# Antibody Fv variants against a DUF6894 domain-containing protein

The target is a DUF6894 domain-containing protein from the Rhizobium/Agrobacterium group.

Target sequence: MTAFYFKVIDNDGTIPADDAFEFPDLIAAIRQAKIVLAEMALDGLPQAPVEALEIEVQNADHRPVVRMKLELKIQWSTA

Starting Fv, numbered sequentially along each chain: VH: EVQLVQSGAEVKKPGASVKVSCKASGYTFTDYVLHWVRQAPGQGLEWIGGINPDVNAIFYRRKFQGRVTMTADTSTSTVYMELSSLRSEDTAVYYCARFPRPGIAKEAYWGQGTLVTVSS VL: DVQVTQSPSSLSASVGDRVTITCRSSQSHQLSSSEKFLSWYLHKPGKAPQLLIYETSNRASGVPDRFSGSGSGTDFTLTISSLQPEDFATYYCQQLRLFIYTFGQGTKVEIK

In silico complex, binder last:
């Protein structure tokens, strides 16, 4: 088990990476961060074409090791 | 049909550790985080932490860091919470629970509670 | 850590009264994508807590329609439109932020 931190960023602000979470490895931390991205997208990803939700995974020393971004793009068909 | 069944009451001395179990049934154990919440006499509910048995991820409130350990046994659908270096203020009823999650779960389930008494 | 404060801490009311309980997060809400991460519970002595409201405003299964929830940002409200004798209990809000759950300190509702 090792500690990871998560910073969450959307167009409105940031949840800072203040609390440690324990995972067996980075792969497990990434899997959990994907779940969080999906949950937050269901709650409130805005309709704007450039709206994005990002999670930065940090190691035990608070150094970024992975960034994951979920972005909704709506591309309208033109006649 | 979802049930969370906890181990029995414990009496401990200051400085000891306590390990409480929570056996889940009626749902796919690895699909949900199981949480631990306590209530000291005359106090409100306090979230301690949780464990995601699918990825063995552990979440806890900072004040419990270094004192709390959580494990999950998928073969028995059981989670364990161990609290070490017990003090009198750790006297509480300890609950395991499954919480609602946005877009995923609409229900909550709670164990029956486990009284842990820390006294000299 | 995020702190969640309920108001009032206790109240006394008569059967039939309208009761309003508020829940406020200590941090300004900076993510619109977490506005619905709030639940309300009812807790009676000797029993496990009972879910009343999930996702700010949705009643849990079997919860009477006299219970309603609302709010956004840092401010959330539970309303009991017509208090019944069985509603004597302590009420808790619960906020989820990322992986961390935070309960309010509770509001004790006493029936006169």
């Amino acid at each position: 088990m090792t500690a990871f931190y998560f910073k969450v960023i959307d167009n409105d602000g940031t949840i800072p990476a203040d609390d440690a979470f324990e995972f067996p490895d980075l792969i497990a931390a990434i899997r959990q961060a994907k779940i969080v991205l999906a949950e937050m997208a269901l709650d409130g990803l805005p309709q704007a074409p450039v709206e994005a939700l990002e999670i930065e995974v940090q190691n035990a020393d608070h150094r970024p090791v992975v960034r994951m971004k979920l972005e909704l793009k709506i591309q309208w068909s033109t006649a | 049909e979802v049930q969370l069944v906890q181990s029995g009451a414990e009496v401990k001395k200051p400085g000891a550790s306590v390990k409480v179990s929570c056996k889940a049934s009626g749902y796919t154990f690895t699909d949900y985080v199981l949480h631990w919440v306590r209530q000291a006499p005359g106090q409100g509910l306090e979230w301690i932490g949780g464990i995601n048995p699918d990825v063995n991820a552990i979440f806890y409130r900072r004040k419990f860091q270094g004192r709390v350990t959580m494990t999950a046994d998928t073969s028995t659908s059981t989670v364990y919470m161990e609290l070490s270096s017990l003090r009198s203020e750790d006297t509480a009823v300890y609950y395991c629970a499954r919480f609602p999650r946005p877009g995923i779960a609409k229900e909550a389930y709670w164990g029956q509670g486990t009284l842990v008494t820390v006294s000299s | 850590d995020v702190q969640v404060t309920q108001s009032p801490s206790s109240l006394s009311a008569s059967v039939g009264d309208r009761v309003t309980i508020t829940c406020r997060s200590s941090q300004s809400h900076q993510l619109s994508s977490s506005e619905k991460f709030l639940s309300w519970y009812l807790h009676k002595p000797g029993k496990a807590p009972q879910l009343l409201i999930y996702e700010t405003s949705n009643r849990a299964s079997g919860v009477p329609d006299r219970f309603s929830g609302s709010g956004s940002g840092t401010d959330f409200t539970l309303t009991i439109s017509s208090l019944q004798p069985e509603d004597f209990a302590t009420y808790y809000c619960q906020q989820l932020r990322l992986f961390i759950y935070t309960f309010g300190q509770g509001t004790k509702v006493e029936i006169k």

All structures and effects on binding described here are computed predictions, not measurements.

1. The first design combines VH I58K + VL F99L, in CDR-H2 and CDR-L3, and is expected to enhance affinity over the starting Fv. Like the isoleucine before it, VH K58 rests against target M1 and forms a main-chain hydrogen bond with target E22, a bond that needs no particular side chain. VL L99 keeps the neighbors of the phenylalanine, target F6, F21, Q32 and V36, a largely nonpolar group suited to either residue. In the framework, VH Y60 loses its hydrogen bond and packing with target E22. These contacts do not explain the gain, and neither edit can be credited alone. Both are carried forward in what becomes the working design.

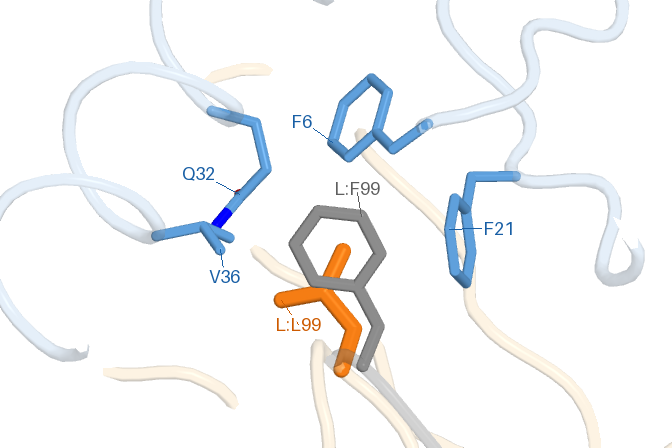
VL F99L among target F6, F21, Q32 and V36, with the old side chain in gray, the new one in orange and target residues in blue. Each close-up shows one of several predicted models, with close polar atoms joined by dashes; the text follows the consensus of the predictions, so the two can differ.

2. VH D54Y, in CDR-H2, leaves predicted affinity about where it is in the working design. The aspartate forms a salt bridge with R31 on a target helix, whereas the tyrosine finds no lasting partner. Elsewhere, VL S32 gains a backbone hydrogen bond to target D10. The salt bridge may be worth little, as is common for ion pairs exposed to water, or the new bond may offset its loss. The working design keeps VH D54.

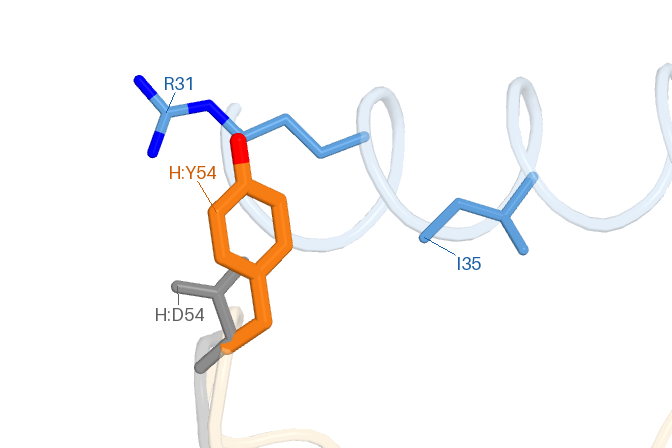
VH D54Y beside target R31 and I35.

3. The calculation is indifferent to VH N56L, also in CDR-H2. Both asparagine and leucine lie against P24 in a target loop, while across the interface VL S32 loses its hydrogen bond to target D12. A proline ring is a reasonable partner for a nonpolar side chain, but the leucine reaches no further target residue, which suggests there is little extra surface to bury here. The edit is not retained.

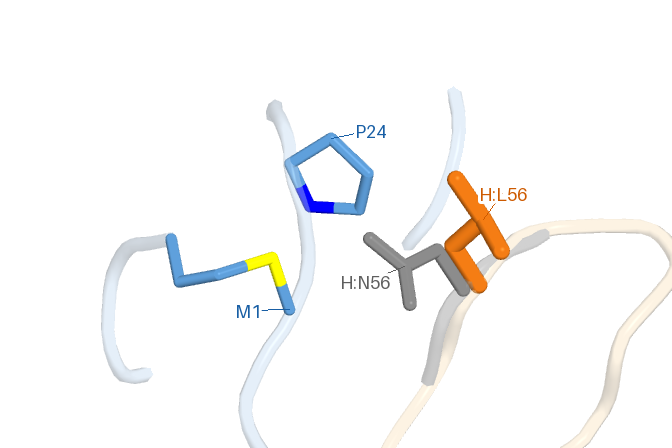
VH N56L with target M1 and P24.

4. VL L98N, in CDR-L3, is strongly disfavored by the calculation. In the working design, the leucine sits against F6, V8 and F21, a hydrophobic patch on the target's strands. With asparagine, the complex cannot be modelled reliably, so there are no new contacts to interpret. The two side chains are broadly similar in shape, making polarity the likely cause: an amide buried here would give up its water without finding hydrogen-bond partners among these side chains. VL L98 stays.

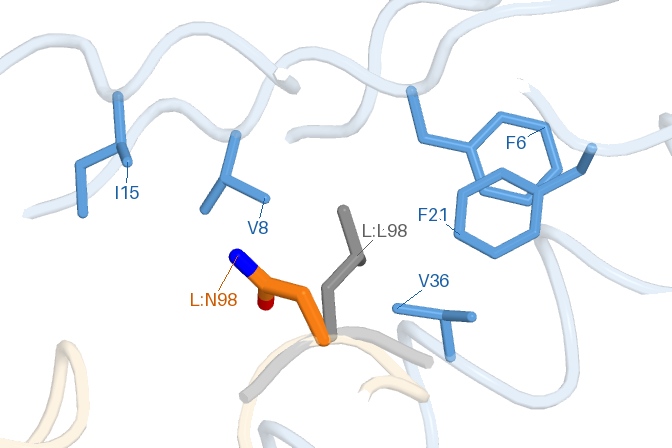
VL L98N with target F6, V8, I15, F21 and V36.

5. With VL R97L, one position earlier in CDR-L3, expected affinity is essentially unchanged. The arginine leans on target I15 and forms no salt bridge, so it probably contributes through the hydrocarbon part of its side chain. Leucine preserves that contact, and VL Q30 comes to rest against target G13. Exchanging the charged residue for a nonpolar one is apparently not enough in itself to help. The working design remains as it is.

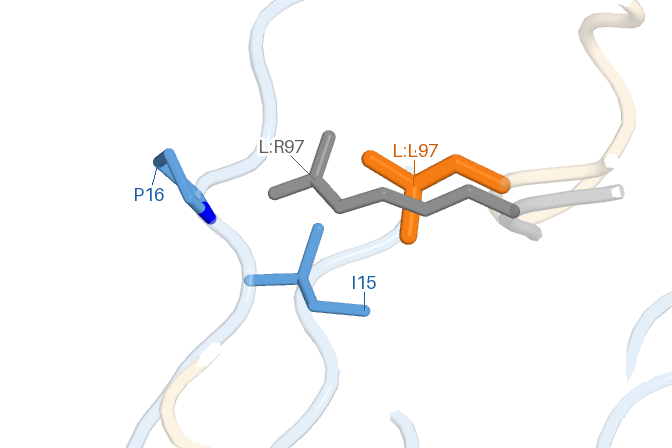
VL R97L next to target I15 and P16.

6. The CDR-L3 edit VL L99I is expected to reduce affinity. Leucine reaches target F6 and F21 on the strands as well as Q32 and V36 on the helix, but isoleucine retains only F21. CDR-L1 is affected too: VL S34 loses its backbone hydrogen bond to target D43, and VL F37 no longer meets target M40 and D43, although VL S32 gains a backbone hydrogen bond to target D10. Because the two residues are isomers of similar hydrophobicity, shape is the probable explanation. Isoleucine branches at the β carbon, next to the main chain, and seems less able to span the gap between strands and helix. The edit is dropped.

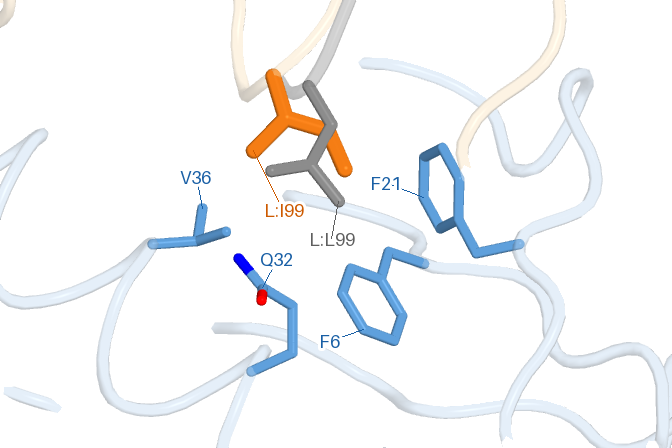
VL L99I among target F6, F21, Q32 and V36.

7. VL S32A, in CDR-L1, is neither favored nor disfavored by the calculation. The serine lies against target D12 and hydrogen-bonds to it. Alanine has no hydroxyl to offer and only grazes target D10 and D43. The serine's bond thus appears dispensable, perhaps because water serves the carboxylate of a loop aspartate about equally well. With nothing gained, the working design keeps the serine.

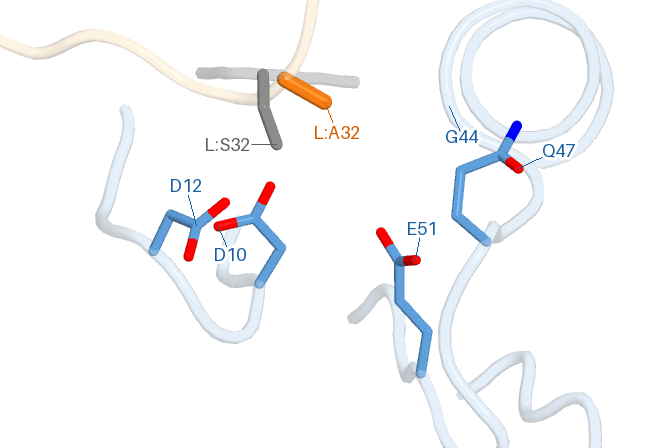
VL S32A with target D10, D12, G44, Q47 and E51.

8. A large reduction in affinity is expected from VH V55Q, in CDR-H2. Valine fits against A28 and R31 on the target helix, while glutamine keeps only the contact with R31. Farther away, the salt bridge from VH R62 to target D19 disappears, as does the backbone hydrogen bond from VL S34 to target D43. An alanine on a helix leaves a shallow nonpolar spot that a compact side chain can cover. The longer, polar glutamine probably fits it poorly, and the distant losses suggest that the Fv shifts as a result. VH V55 is retained.

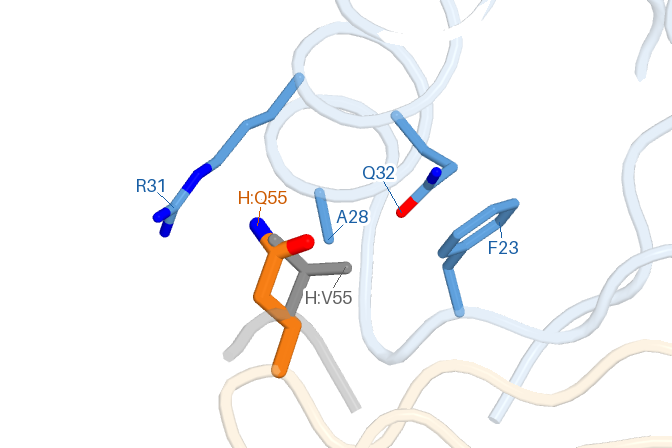
VH V55Q with target F23, A28, R31 and Q32.

9. The next design carries VH F59L + VL L31Y, in CDR-H2 and CDR-L1, and the calculation disfavors it heavily. Before the edits, VH F59 contacts target F21 and Q32, and VL L31 nestles among target V8, D10, G13 and I15. Afterward, no dependable arrangement of the complex emerges. Losing the aromatic ring in VH may weaken the packing against target F21, and the bulkier tyrosine in VL may crowd the target's strands. Either or both could be responsible, since the design does not separate them. Neither is carried forward.

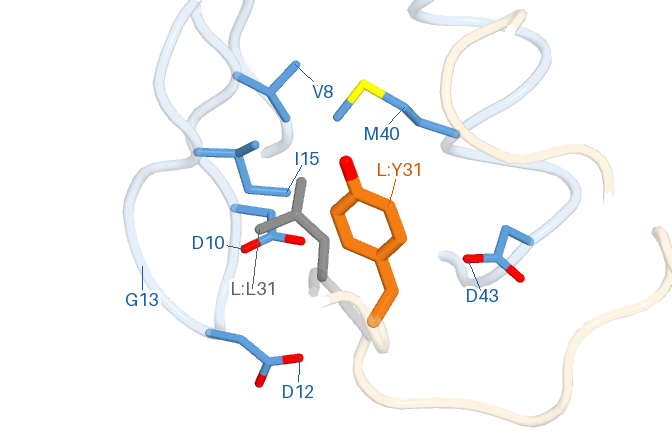
VL L31Y with target V8, D10, D12, G13, I15, M40 and D43.

10. VL R97V, in CDR-L3, is favored by the calculation. Valine touches target I15 just as arginine does, and the only other change is the loss of a backbone hydrogen bond from VL K36 to target D43, so the contacts do not account for the improvement. Since leucine at this position makes no difference in design 5, removal of the charge is unlikely to be the whole reason. The short, β-branched valine may sit more neatly beside target I15 or may steady the loop. This variant becomes the working design.

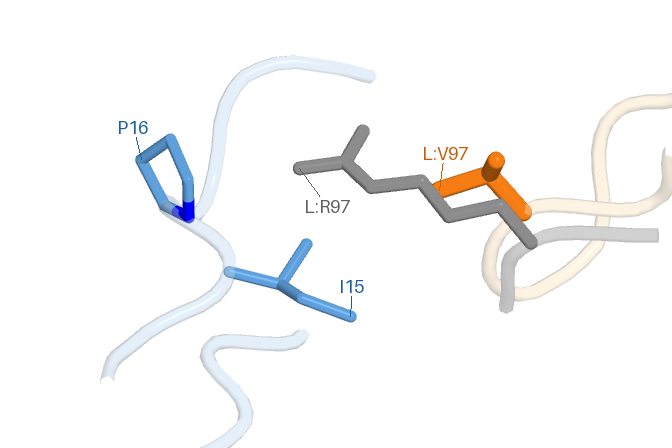
VL R97V next to target I15 and P16.

11. At the adjacent CDR-L3 position, VL L98V is expected to enhance affinity. In the current working design, the leucine contacts target F6, F21 and V36. Valine keeps the aromatic partners and exchanges target V36 on the helix for I15 on a strand. Taken with the asparagine of design 4, this suggests that the site needs a nonpolar side chain but not the full length of leucine. The smaller residue may let the loop settle more comfortably on the strands. The edit joins the working design.

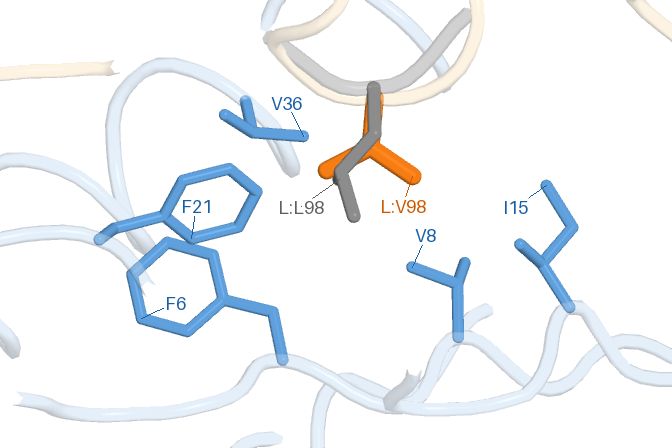
VL L98V with target F6, V8, I15, F21 and V36.

12. VH N56L, now made alongside the two CDR-L3 valines, has no appreciable effect on predicted affinity. Leucine takes over the asparagine's contact with target P24, and its CDR-H2 neighbor VH A57 gains a contact with target Q32. The agreement with design 3 suggests that extra hydrophobicity at this position brings little in either setting. The working design keeps the asparagine.

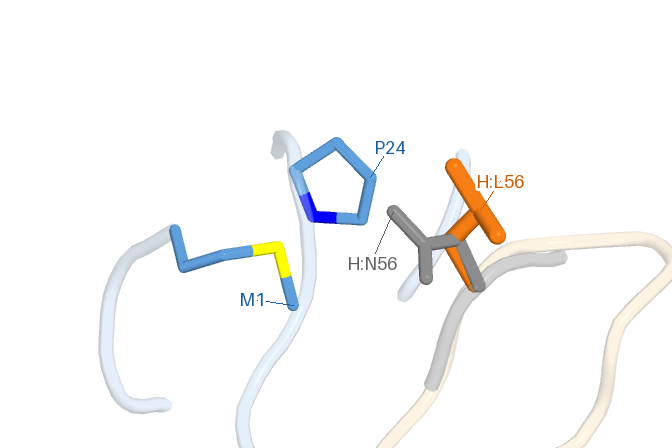
VH N56L beside target M1 and P24.

13. VL L99I, repeated in the remodelled CDR-L3, is expected to reduce affinity sharply. Isoleucine again holds only target F21, giving up the leucine's contacts with target F6, Q32 and V36. Next door, VL V98 loses target F21 and picks up V8. The penalty is larger than in design 6, possibly because VL positions 97 to 100 are now all β-branched, leaving the loop little freedom to adjust. VL L99 remains in place.

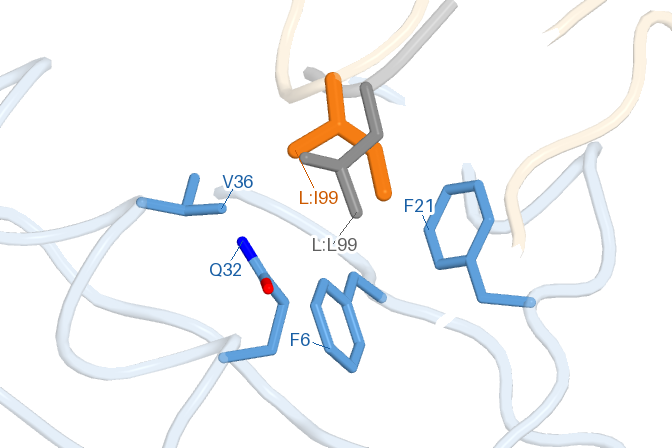
VL L99I with target F6, F21, Q32 and V36.

14. The CDR-H2 edit VH N56D comes out about level with the working design in the calculation. Aspartate, nearly identical to asparagine in shape, makes the same contact with target P24, and its charge finds no partner. Amide, hydrocarbon and carboxylate all fare alike at this position, as would be expected of a partly exposed residue at the rim of an interface. The edit is not adopted.

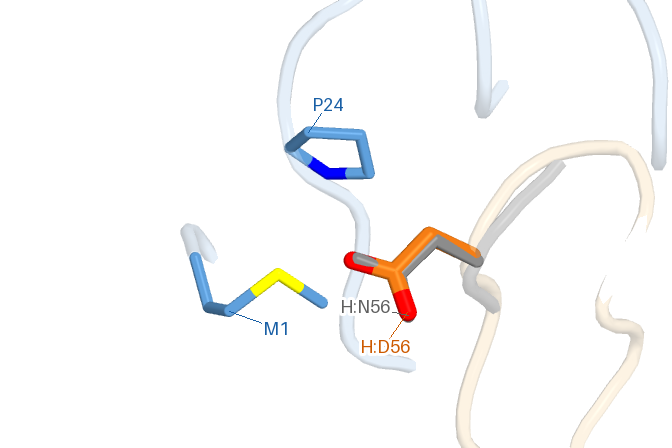
VH N56D beside target M1 and P24.

15. VH A57G, in CDR-H2, is expected to enhance affinity. The alanine lies against target F23, whereas glycine only brushes target E22 and F23. In exchange, VH V55 and VH F59 both come into contact with target F23. Removing the methyl group, or giving the backbone glycine's extra freedom, plausibly lets these larger nonpolar neighbors close around the ring. The edit is kept.

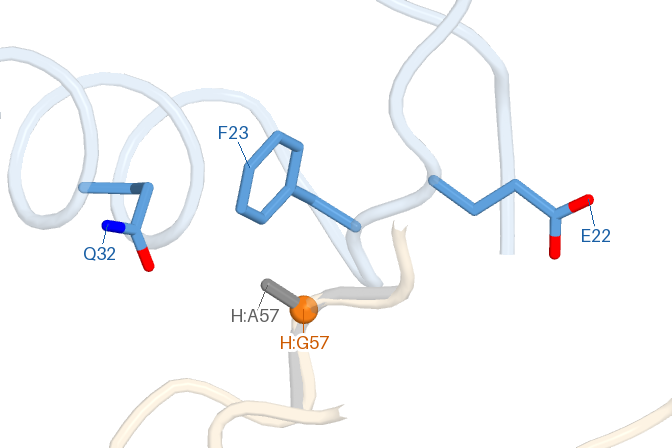
VH A57G with target E22, F23 and Q32.

Design 15 is the best of the series. It carries VH A57G + I58K and VL R97V + L98V + F99L, is strongly favored over the starting Fv by the calculation, and has a confidently predicted interface.

Its sequence: VH: EVQLVQSGAEVKKPGASVKVSCKASGYTFTDYVLHWVRQAPGQGLEWIGGINPDVNGKFYRRKFQGRVTMTADTSTSTVYMELSSLRSEDTAVYYCARFPRPGIAKEAYWGQGTLVTVSS VL: DVQVTQSPSSLSASVGDRVTITCRSSQSHQLSSSEKFLSWYLHKPGKAPQLLIYETSNRASGVPDRFSGSGSGTDFTLTISSLQPEDFATYYCQQLVVLIYTFGQGTKVEIK

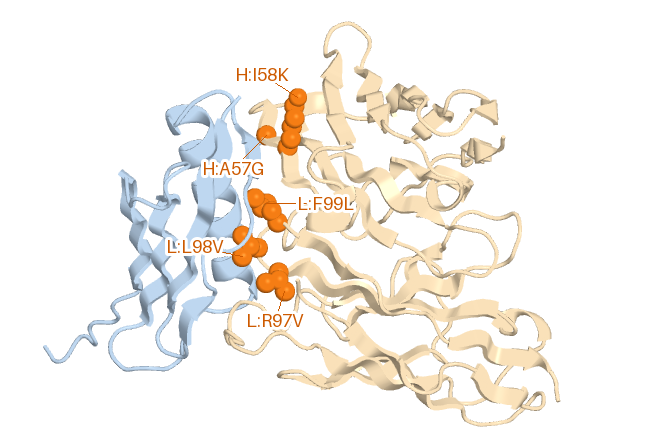
The whole final complex, with the target in pale blue, the Fv in pale orange and the side chains that differ from the start as orange spheres.

For this target, the predictions favor well-fitted nonpolar side chains over the surface formed by target F6, V8, I15, F21 and V36. CDR-L3 covers much of it, doing best with valine at VL 97 and 98 and with leucine at VL 99, where the side chain reaches from the strands to the helix. In CDR-H2, they favor a compact valine at VH 55 against target A28 and R31, and glycine at VH 57, with which VH V55 and F59 both meet target F23. VH K58 belongs to the best design, though its effect is never separated from that of VL F99L.

Around this core, the final model pairs VH R62 with target D19, VH R101 with target E39, VH N52 with target Q32 and VL S33 with target D10, and lays VL F37 against target E39, M40 and D43. None of these Fv residues is edited, so their individual worth is unknown. VH 54, VH 56 and VL 32 tolerate the replacements examined, even where a salt bridge or hydrogen bond is lost. The changes to avoid, according to the predictions, are a polar amide at VL 98 or VH 55, isoleucine at VL 99, and the joint replacement of VH F59 by leucine and VL L31 by tyrosine.